Student: What is the target, and where does the binder sit?

Tutor: The target is peroxisomal biogenesis factor 11 (PEX11) from Rhizoctonia solani. The site is a largely helical surface, rich in aromatic and aliphatic side chains, with some polar groups among them. All structures and binding effects here are computed predictions, and none is measured.

Student: The target sequence is: MIGIEYLTLHFCHVPGLLPIIQWLSSLERSQPQTRKLLNIERLQALAMLAYYPLEHAYYLGSQSIIRISPSTSNKLVLWSCRVWAVYIVLQFEHLREDMRLLAIDERAARAARKSGEVTAEASTSRVLTKRKAALWNQVLVNLGNFPLALHWSLEKGLFGNEVWVNFFGLVAALASFKGGWAATSSP

The starting design, a three-helix minibinder of 65 residues, is: SRARQAFLRAVHDHFLRILRSGESPMPPAFIRKQIRILVKAFGDDDDEEKYEREFRAARFEVFLR

Co-folded model of the target and the binder:
């Protein structure tokens, strides 16, 4: 099941190389709301193309299907985390643009309400409120994940205390679950 | 408690769904770490091995695709 119908994210999920190529092709045919979103999504697709080979090579080595040295295995994990960190930076820029577009829609809805032209005001307000909540939830998820991605992208790490890793991990996990629950339980 | 166990199961299943769908480029090793954090926080002593087996099965399934 693709969760696009219940999420406000503009991302595709990508289980393999063919879906990534299809995602890039669909970006060229369909127009995101702005050129900025189009460029952000192009870069995110390229990051996924870089991520996928690194992860699979690591997995094959971890299951002893191929022989890789511990040094190579560490490098694969390290670069996977670095690509993930880049993806999160791009995700923050995507969310910033999404928030700007939401603010424009909120102003338009307010103006229409004052003029008395909108007959579905309650339904429109609920949609905008849910959209805003979803965007802030994604901000929280990425705020939890980004310190972890940075920590694991550095050979020596970023935090000296495992408590910080557990804290950011828990924040990200609970926020991700809350967002997923809301998307699947919407009436 | 049983509510605690139901919550843990629901969150664990959410992360396995993320793993299977590929909705995020989050490394599977870090999905595993997040699951382990949740199991240590909310689970019983024998839950760690149970959820670890489920993760390994899901990870292998994703690899075969």
């Amino acid at each position: 099941m693709i969760g696009i119908e219940y999420l406000t994210l503009h991302f595709c999920h990508v289980p393999g190389l063919l879906p990534i190529i299809q995602w890039l092709s669909s970006l060229e045919r369909s127009q995101p709301q702005t050129r900025k979103l189009l460029n952000i999504e192009r870069l995110q697709a390229l990051a996924m193309l870089a991520y996928y080979p690194l992860e699979h090579a690591y997995y094959l080595g971890s299951q002893s299907i191929i022989r890789i040295s511990p040094s190579t295995s560490n490098k694969l994990v390290l670069w996977s985390c670095r690509v993930w960190a880049v993806y999160i930076v791009l995700q923050f820029e995507h969310l910033r643009e999404d928030m700007r577009l939401l603010a424009i829609d909120e102003r338009a809805a307010r103006a229409a309400r004052k003029s008395g032209e909108v007959t579905a005001e309650a339904s429109t307000s609920r949609v905008l409120t849910k959209r805003k909540a979803a965007l802030w939830n994604q901000v929280l998820v990425n705020l939890g994940n980004f310190p972890l991605a940075l920590h694991w992208s550095l050979e020596k790490g970023l935090f000296g205390n495992e408590v910080w890793v557990n804290f950011f991990g828990l924040v990200a996990a609970l926020a991700s679950f809350k967002g997923g629950w809301a998307a699947t339980s919407s009436p | 408690s049983r509510a605690r166990q139901a919550f843990l199961r629901a969150v664990h299943d959410h992360f396995l769904r993320i793993l299977r769908s590929g909705e995020s480029p989050m490394p599977p090793a870090f999905i595993r770490k997040q699951i382990r954090i949740l199991v240590k926080a909310f689970g019983d002593d024998d839950d760690e091995e149970k959820y670890e087996r489920e993760f390994r099965a899901a990870r292998f399934e994703v690899f075969l695709r």

How do they meet?

Tutor: Binder helix 1 lies against target A173, L174, S176 and F177. The following loop and helix 2 cover target residues including Y51, W84 and W152, while helix 3 reaches target E55 and Y59. Each trial makes substitutions in the parent sequence, the best binder so far.

Student: In what direction, if any, would P to D at position 25, A to L at position 29 and F to P at position 30 move binding?

Tutor: Sharply upward, in the prediction. Binder P25 lies against target M48, Y51, W84 and Y87; D25 hydrogen-bonds to Y87 and, through its backbone, to W84. Binder A29 has no steady partner, whereas L29 nestles against target E55, Y58 and V77 and makes a backbone hydrogen bond to Y51. Binder P30 keeps target W84 but gives up C81 and W152. The pose also shifts, so no single substitution gets the credit. All three enter the parent sequence.

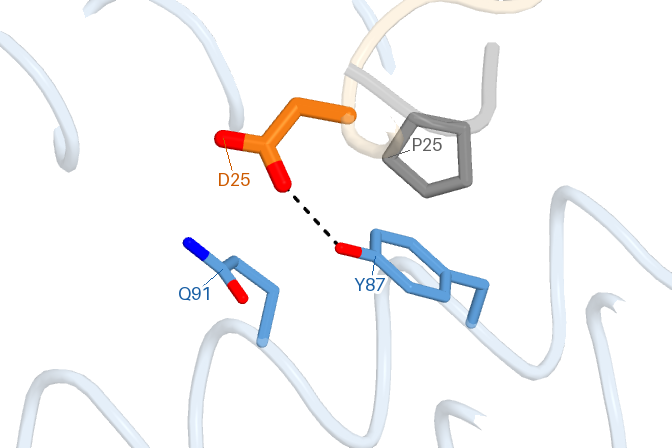
P to D at position 25 near target Y87 and Q91, with the old binder overlaid on the new pose, the old side chain gray, the new orange and target residues blue. These views use one predicted model apiece and draw its polar contacts as dashes; the text goes by what most predictions agree on, which may be fewer bonds.

Student: If we make F to M at position 7 and L to A at position 29, do we lose affinity?

Tutor: Yes, predicted affinity falls steeply. Binder F7 touches target L170 and L174, while M7 finds no lasting contact. Binder A29 makes a backbone hydrogen bond to target E55 instead of Y51 and loses leucine's packing. Reduced nonpolar burial at either position may be responsible.

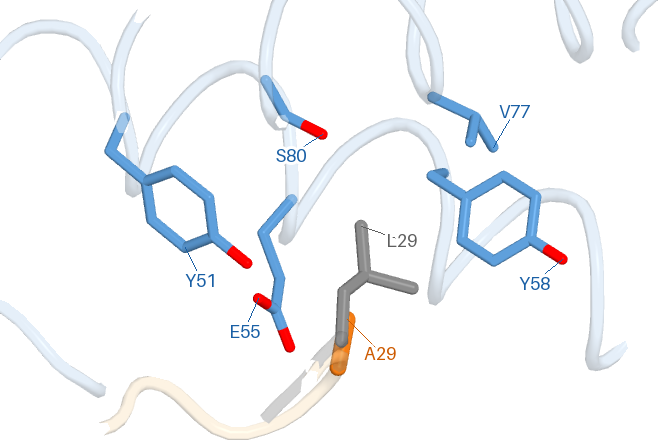
L to A at position 29 beside target Y51, E55, Y58 and V77.

Student: Characterise the binding outcome of F to L at position 15, K to E at position 33 and F to Y at position 42.

Tutor: Greatly impaired binding is predicted, with no reliable placement to show new contacts. In the parent sequence, F15 meets target A173, K33 meets target C81 and W152, and F42 meets target L170. Reversing a charge beside tryptophan could hurt, as could altering either phenylalanine.

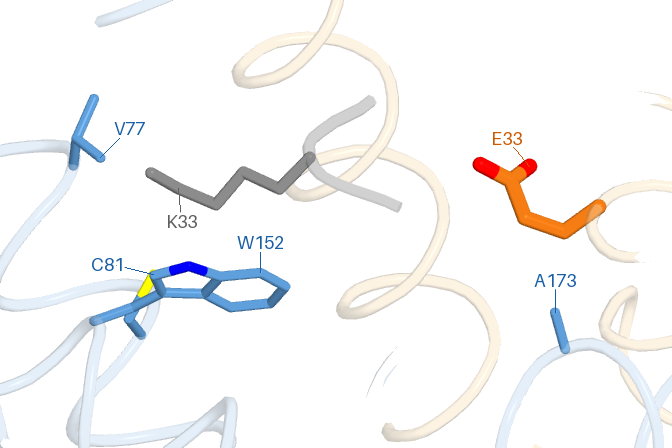
K to E at position 33, overlaid on the earlier pose near target C81 and W152.

Student: Which way, if any, would H to F at position 14, R to Y at position 59 and F to R at position 60 move binding?

Tutor: Far downward, as modelled. Binder F14 still touches target S176 and F177 and adds G180, but loses histidine's hydrogen bonds to S176. Binder Y59 replaces a salt bridge to target E55 with hydrogen bonds to E55 and H56. Binder position 60 stays peripheral. The lost polar pairings plausibly outweigh the gains.

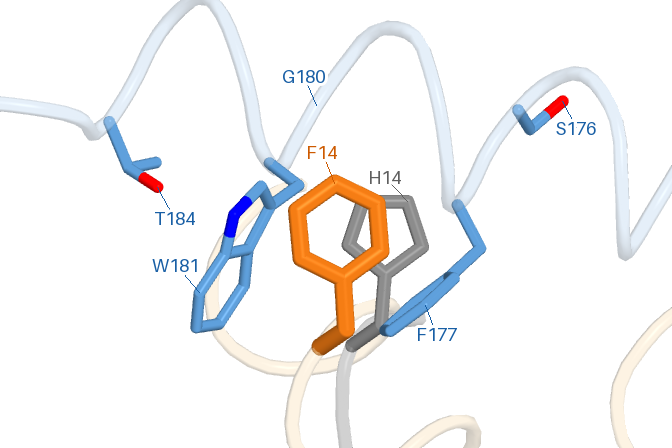
H to F at position 14 beside target S176, F177 and G180.

Student: Do we lose affinity with S to E at position 24 and M to W at position 26?

Tutor: Yes, a large loss is predicted, and the binder's placement becomes uncertain. In the parent sequence, S24 hydrogen-bonds to target Y87 and M26 rests on target W84. The loop may lack room for these larger side chains.

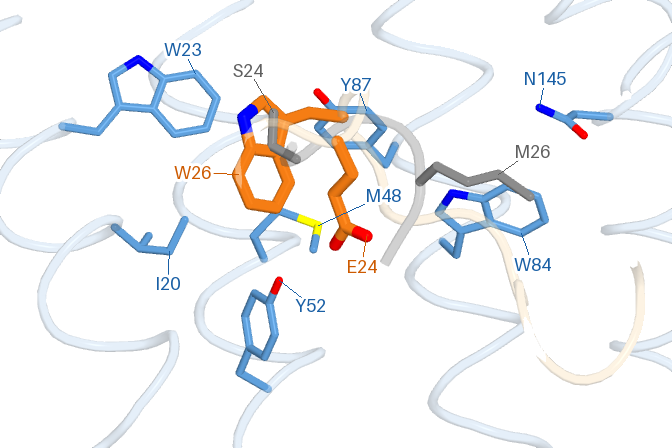
S to E at position 24 and M to W at position 26, overlaid on the earlier pose near target W84 and Y87.

Student: Characterise the outcome of F to L at position 7 and Q to H at position 34.

Tutor: Improved binding is predicted. Binder Q34 hydrogen-bonds to the backbone of target G169; H34 stays against G169 and bonds to target N145, an amide well suited to pairing with histidine. Binder L7 loses the contacts with target L170 and L174, while binder H14 gains a bond to the backbone of target F177. Their separate effects are unknown, and both substitutions join the parent sequence.

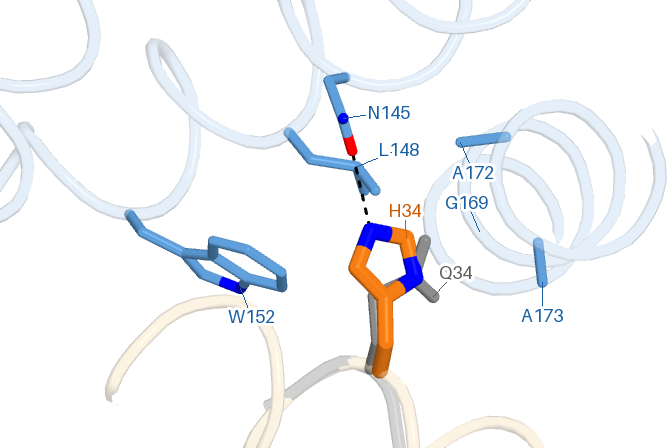
Q to H at position 34 beside target N145 and G169.

Student: In what direction, if any, would P to R at position 27, K to R at position 33 and F to L at position 63 move binding?

Tutor: Steeply downward in the prediction, leaving no dependable pose. Binder P27 ordinarily sits among target M48, Y51 and W84, K33 against target W152, and F63 against target Y59 and L60. A long, charged arginine may fit poorly in proline's place.

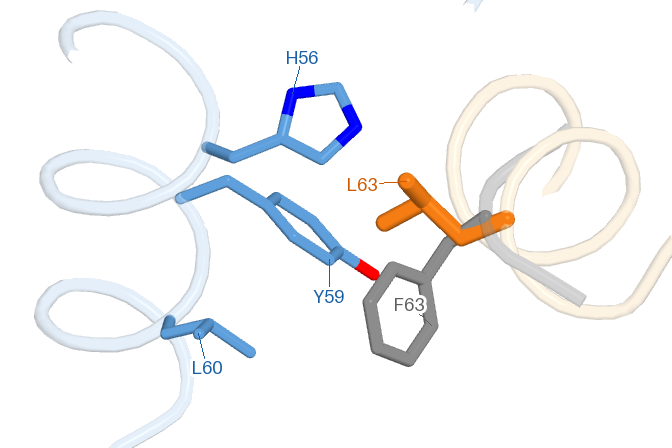
F to L at position 63, overlaid on the earlier pose near target H56, Y59 and L60.

Student: If we make I to M at position 18, L to I at position 19 and F to P at position 60, do we lose affinity?

Tutor: Yes, computed affinity drops greatly, and no convincing complex emerges. The original residues have little or no target contact, so contacts do not explain this. Proline might disrupt binder helix 3.

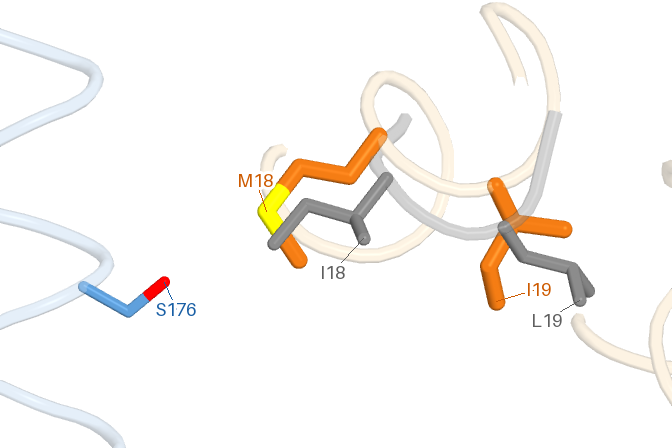
I to M at position 18 and L to I at position 19, overlaid on the earlier pose near target S176.

Student: Characterise the outcome of I to E at position 18, M to I at position 26 and P to K at position 30.

Tutor: Severely impaired binding is expected, with the pose unresolved. In the parent sequence, I18 grazes target S176, M26 now meets target N145, and P30 lies on target W84. New charges or a branched loop residue might disturb that fit.

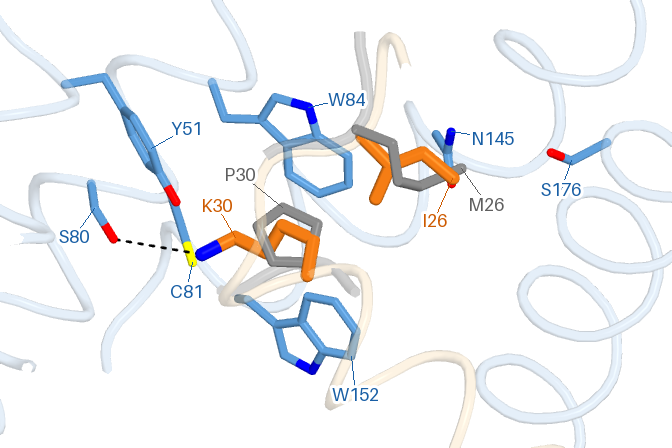
M to I at position 26 and P to K at position 30 near target W84 and N145.

Student: Which way, if any, would A to V at position 10, I to L at position 18 and P to K at position 27 move binding?

Tutor: Far downward, by prediction, with no trustworthy new contacts. Valine adds bulk where binder A10 meets target F177, and binder position 18 is marginal. Lysine again puts charge where binder P27 fits against target M48, Y51 and W84, a plausible mismatch.

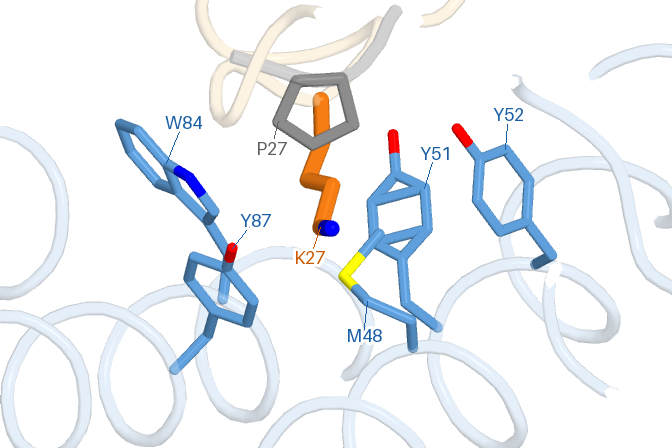
P to K at position 27, overlaid on the earlier pose near target M48, Y51 and W84.

Student: Do we lose affinity with V to M at position 11, M to Q at position 26 and P to V at position 30?

Tutor: Yes, predicted affinity falls. Binder M11 keeps target F177 and adds A173 and L174. Binder Q26 replaces packing on target N145 with hydrogen bonds to N145 and S176, and binder V30 retains target W84. However, binder H14 loses its bond to target F177, P27 loses target M48, and P28 loses target Y51. The local gains may come at the expense of the surrounding fit.

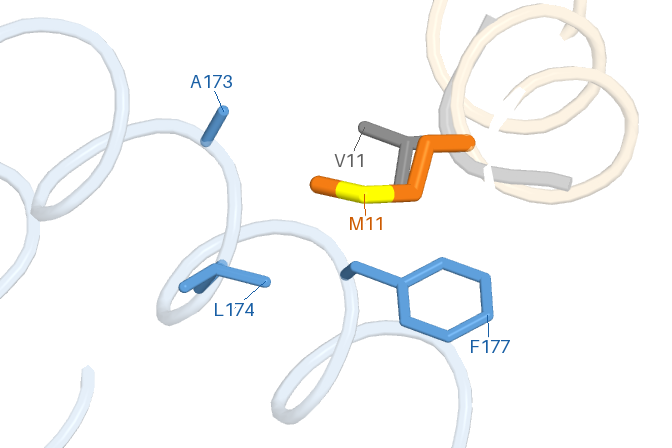
V to M at position 11 beside target A173, L174 and F177.

Student: Characterise the outcome of V to I at position 11 and D to E at position 46.

Tutor: Much weaker binding is predicted, without a credible pose. Binder V11 touches target F177, while binder D46 has no steady target partner. Both substitutions are conservative, and the contacts leave so large a loss unexplained.

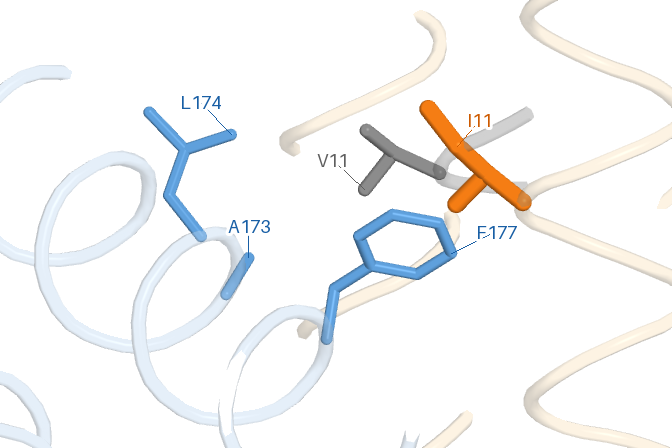
V to I at position 11 beside target A173, L174 and F177.

Student: In what direction, if any, would I to H at position 18, P to W at position 27 and K to I at position 40 move binding?

Tutor: Strongly downward, as computed, and the arrangement is uncertain. Binder I18 only brushes the target, but isoleucine cannot keep binder K40's salt bridge to target E162. Tryptophan is uncharged, so if binder position 27 contributes to these repeated losses, proline's compact, rigid shape probably matters beyond charge.

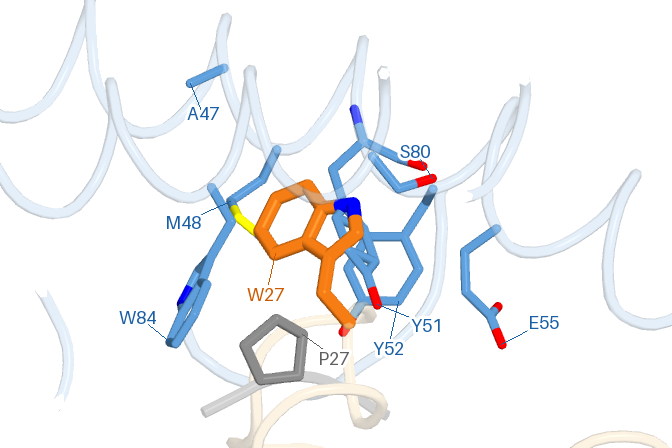
P to W at position 27, overlaid on the earlier pose near target M48, Y51 and W84.

Student: If we make K to R at position 33 and R to Y at position 59, do we lose affinity?

Tutor: Yes, modelled affinity falls sharply. Binder R33 preserves the contact with target W152. Binder Y59 again exchanges the salt bridge for hydrogen bonds to target E55 and H56, and binder D25 loses its backbone bond to target W84. Neutral tyrosine may be a poorer partner for glutamate.

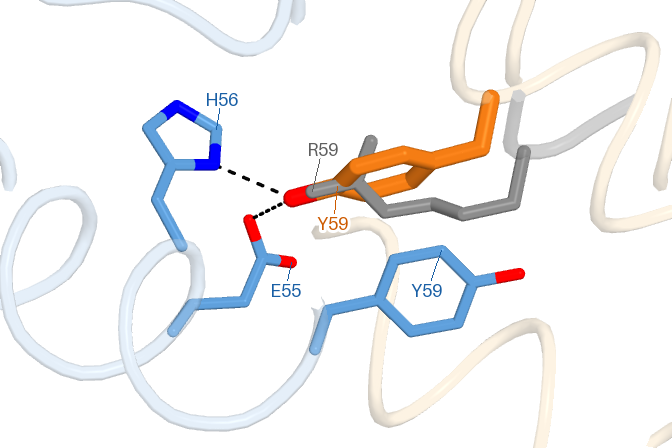
R to Y at position 59 beside target E55, H56 and Y59.

Student: Characterise the outcome of A to V at position 58 and R to Y at position 59.

Tutor: Heavily impaired binding is predicted. Neither residue at binder position 58 holds a target contact, and binder Y59 makes the same exchange. The pose shifts, separating binder A10 and V11 from target F177 and breaking a bond from binder H14 to target S176. Tyrosine is the common suspect across three trials, though it never appears alone.

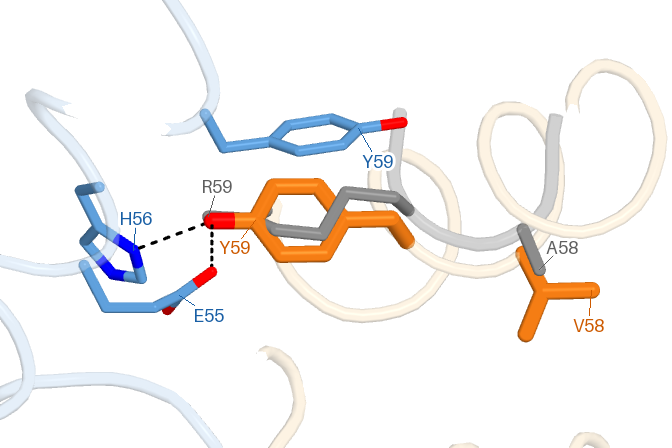
A to V at position 58 and R to Y at position 59, with target E55, H56 and Y59.

Student: Which way, if any, would K to R at position 33 and F to R at position 60 move binding?

Tutor: No clear direction; predicted binding stays about level, and the parent sequence is retained. Binder R33 lies on target W152 as lysine does, and position 60 remains at the fringe. This suggests that the earlier losses involving these arginines come from the accompanying substitutions.

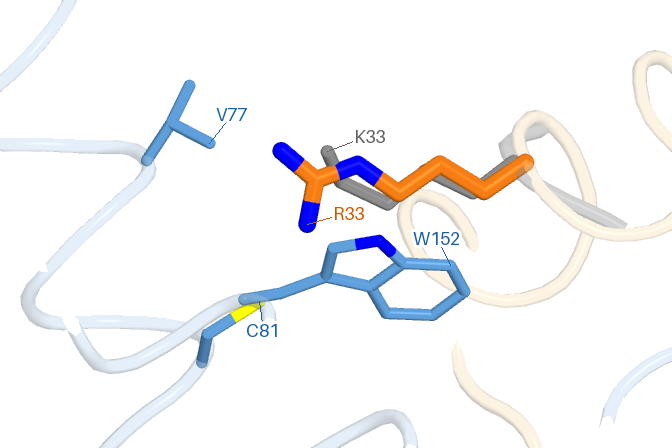
K to R at position 33 near target V77, C81 and W152.

Student: Which design is best overall?

Tutor: The one from the sixth trial, predicted to bind far better than the start. It carries F to L at position 7, P to D at position 25, A to L at position 29, F to P at position 30 and Q to H at position 34.

Its sequence is: SRARQALLRAVHDHFLRILRSGESDMPPLPIRKHIRILVKAFGDDDDEEKYEREFRAARFEVFLR

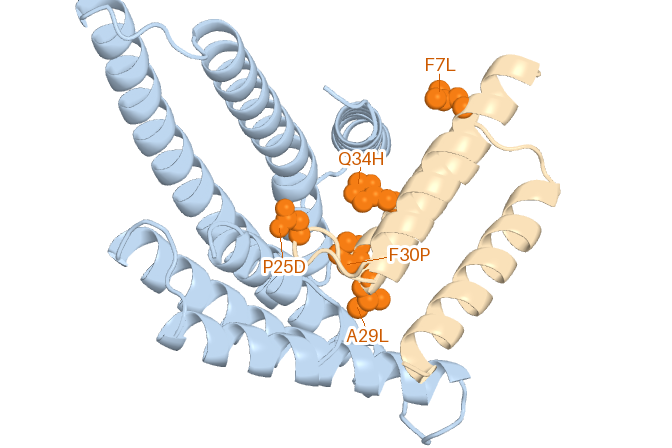
The final complex, with the target pale blue, the binder pale orange and side chains that differ from the start as orange spheres.

Student: What does this target want from a binder?

Tutor: The predictions favor compact binder residues P27 and P30 against target W84, with the larger, nonpolar L29 reaching target Y58 and V77. Binder A10 and V11 cover target F177, and binder F15, F42 and F63 add aromatic packing.

They also favor matched polar partners: binder H14 with target S176, D25 with target Y87, and H34 with target N145. Positive side chains suit binder position 40 beside target E162, position 59 beside target E55, and position 33, where lysine or arginine lies on target W152.

They disfavor variants with long or bulky residues at binder position 27, alanine at 29, glutamate at 33, tyrosine at 59 or proline within helix 3. Because the substitutions come in groups, each preference is an inference, and added contacts do not by themselves mean stronger predicted binding.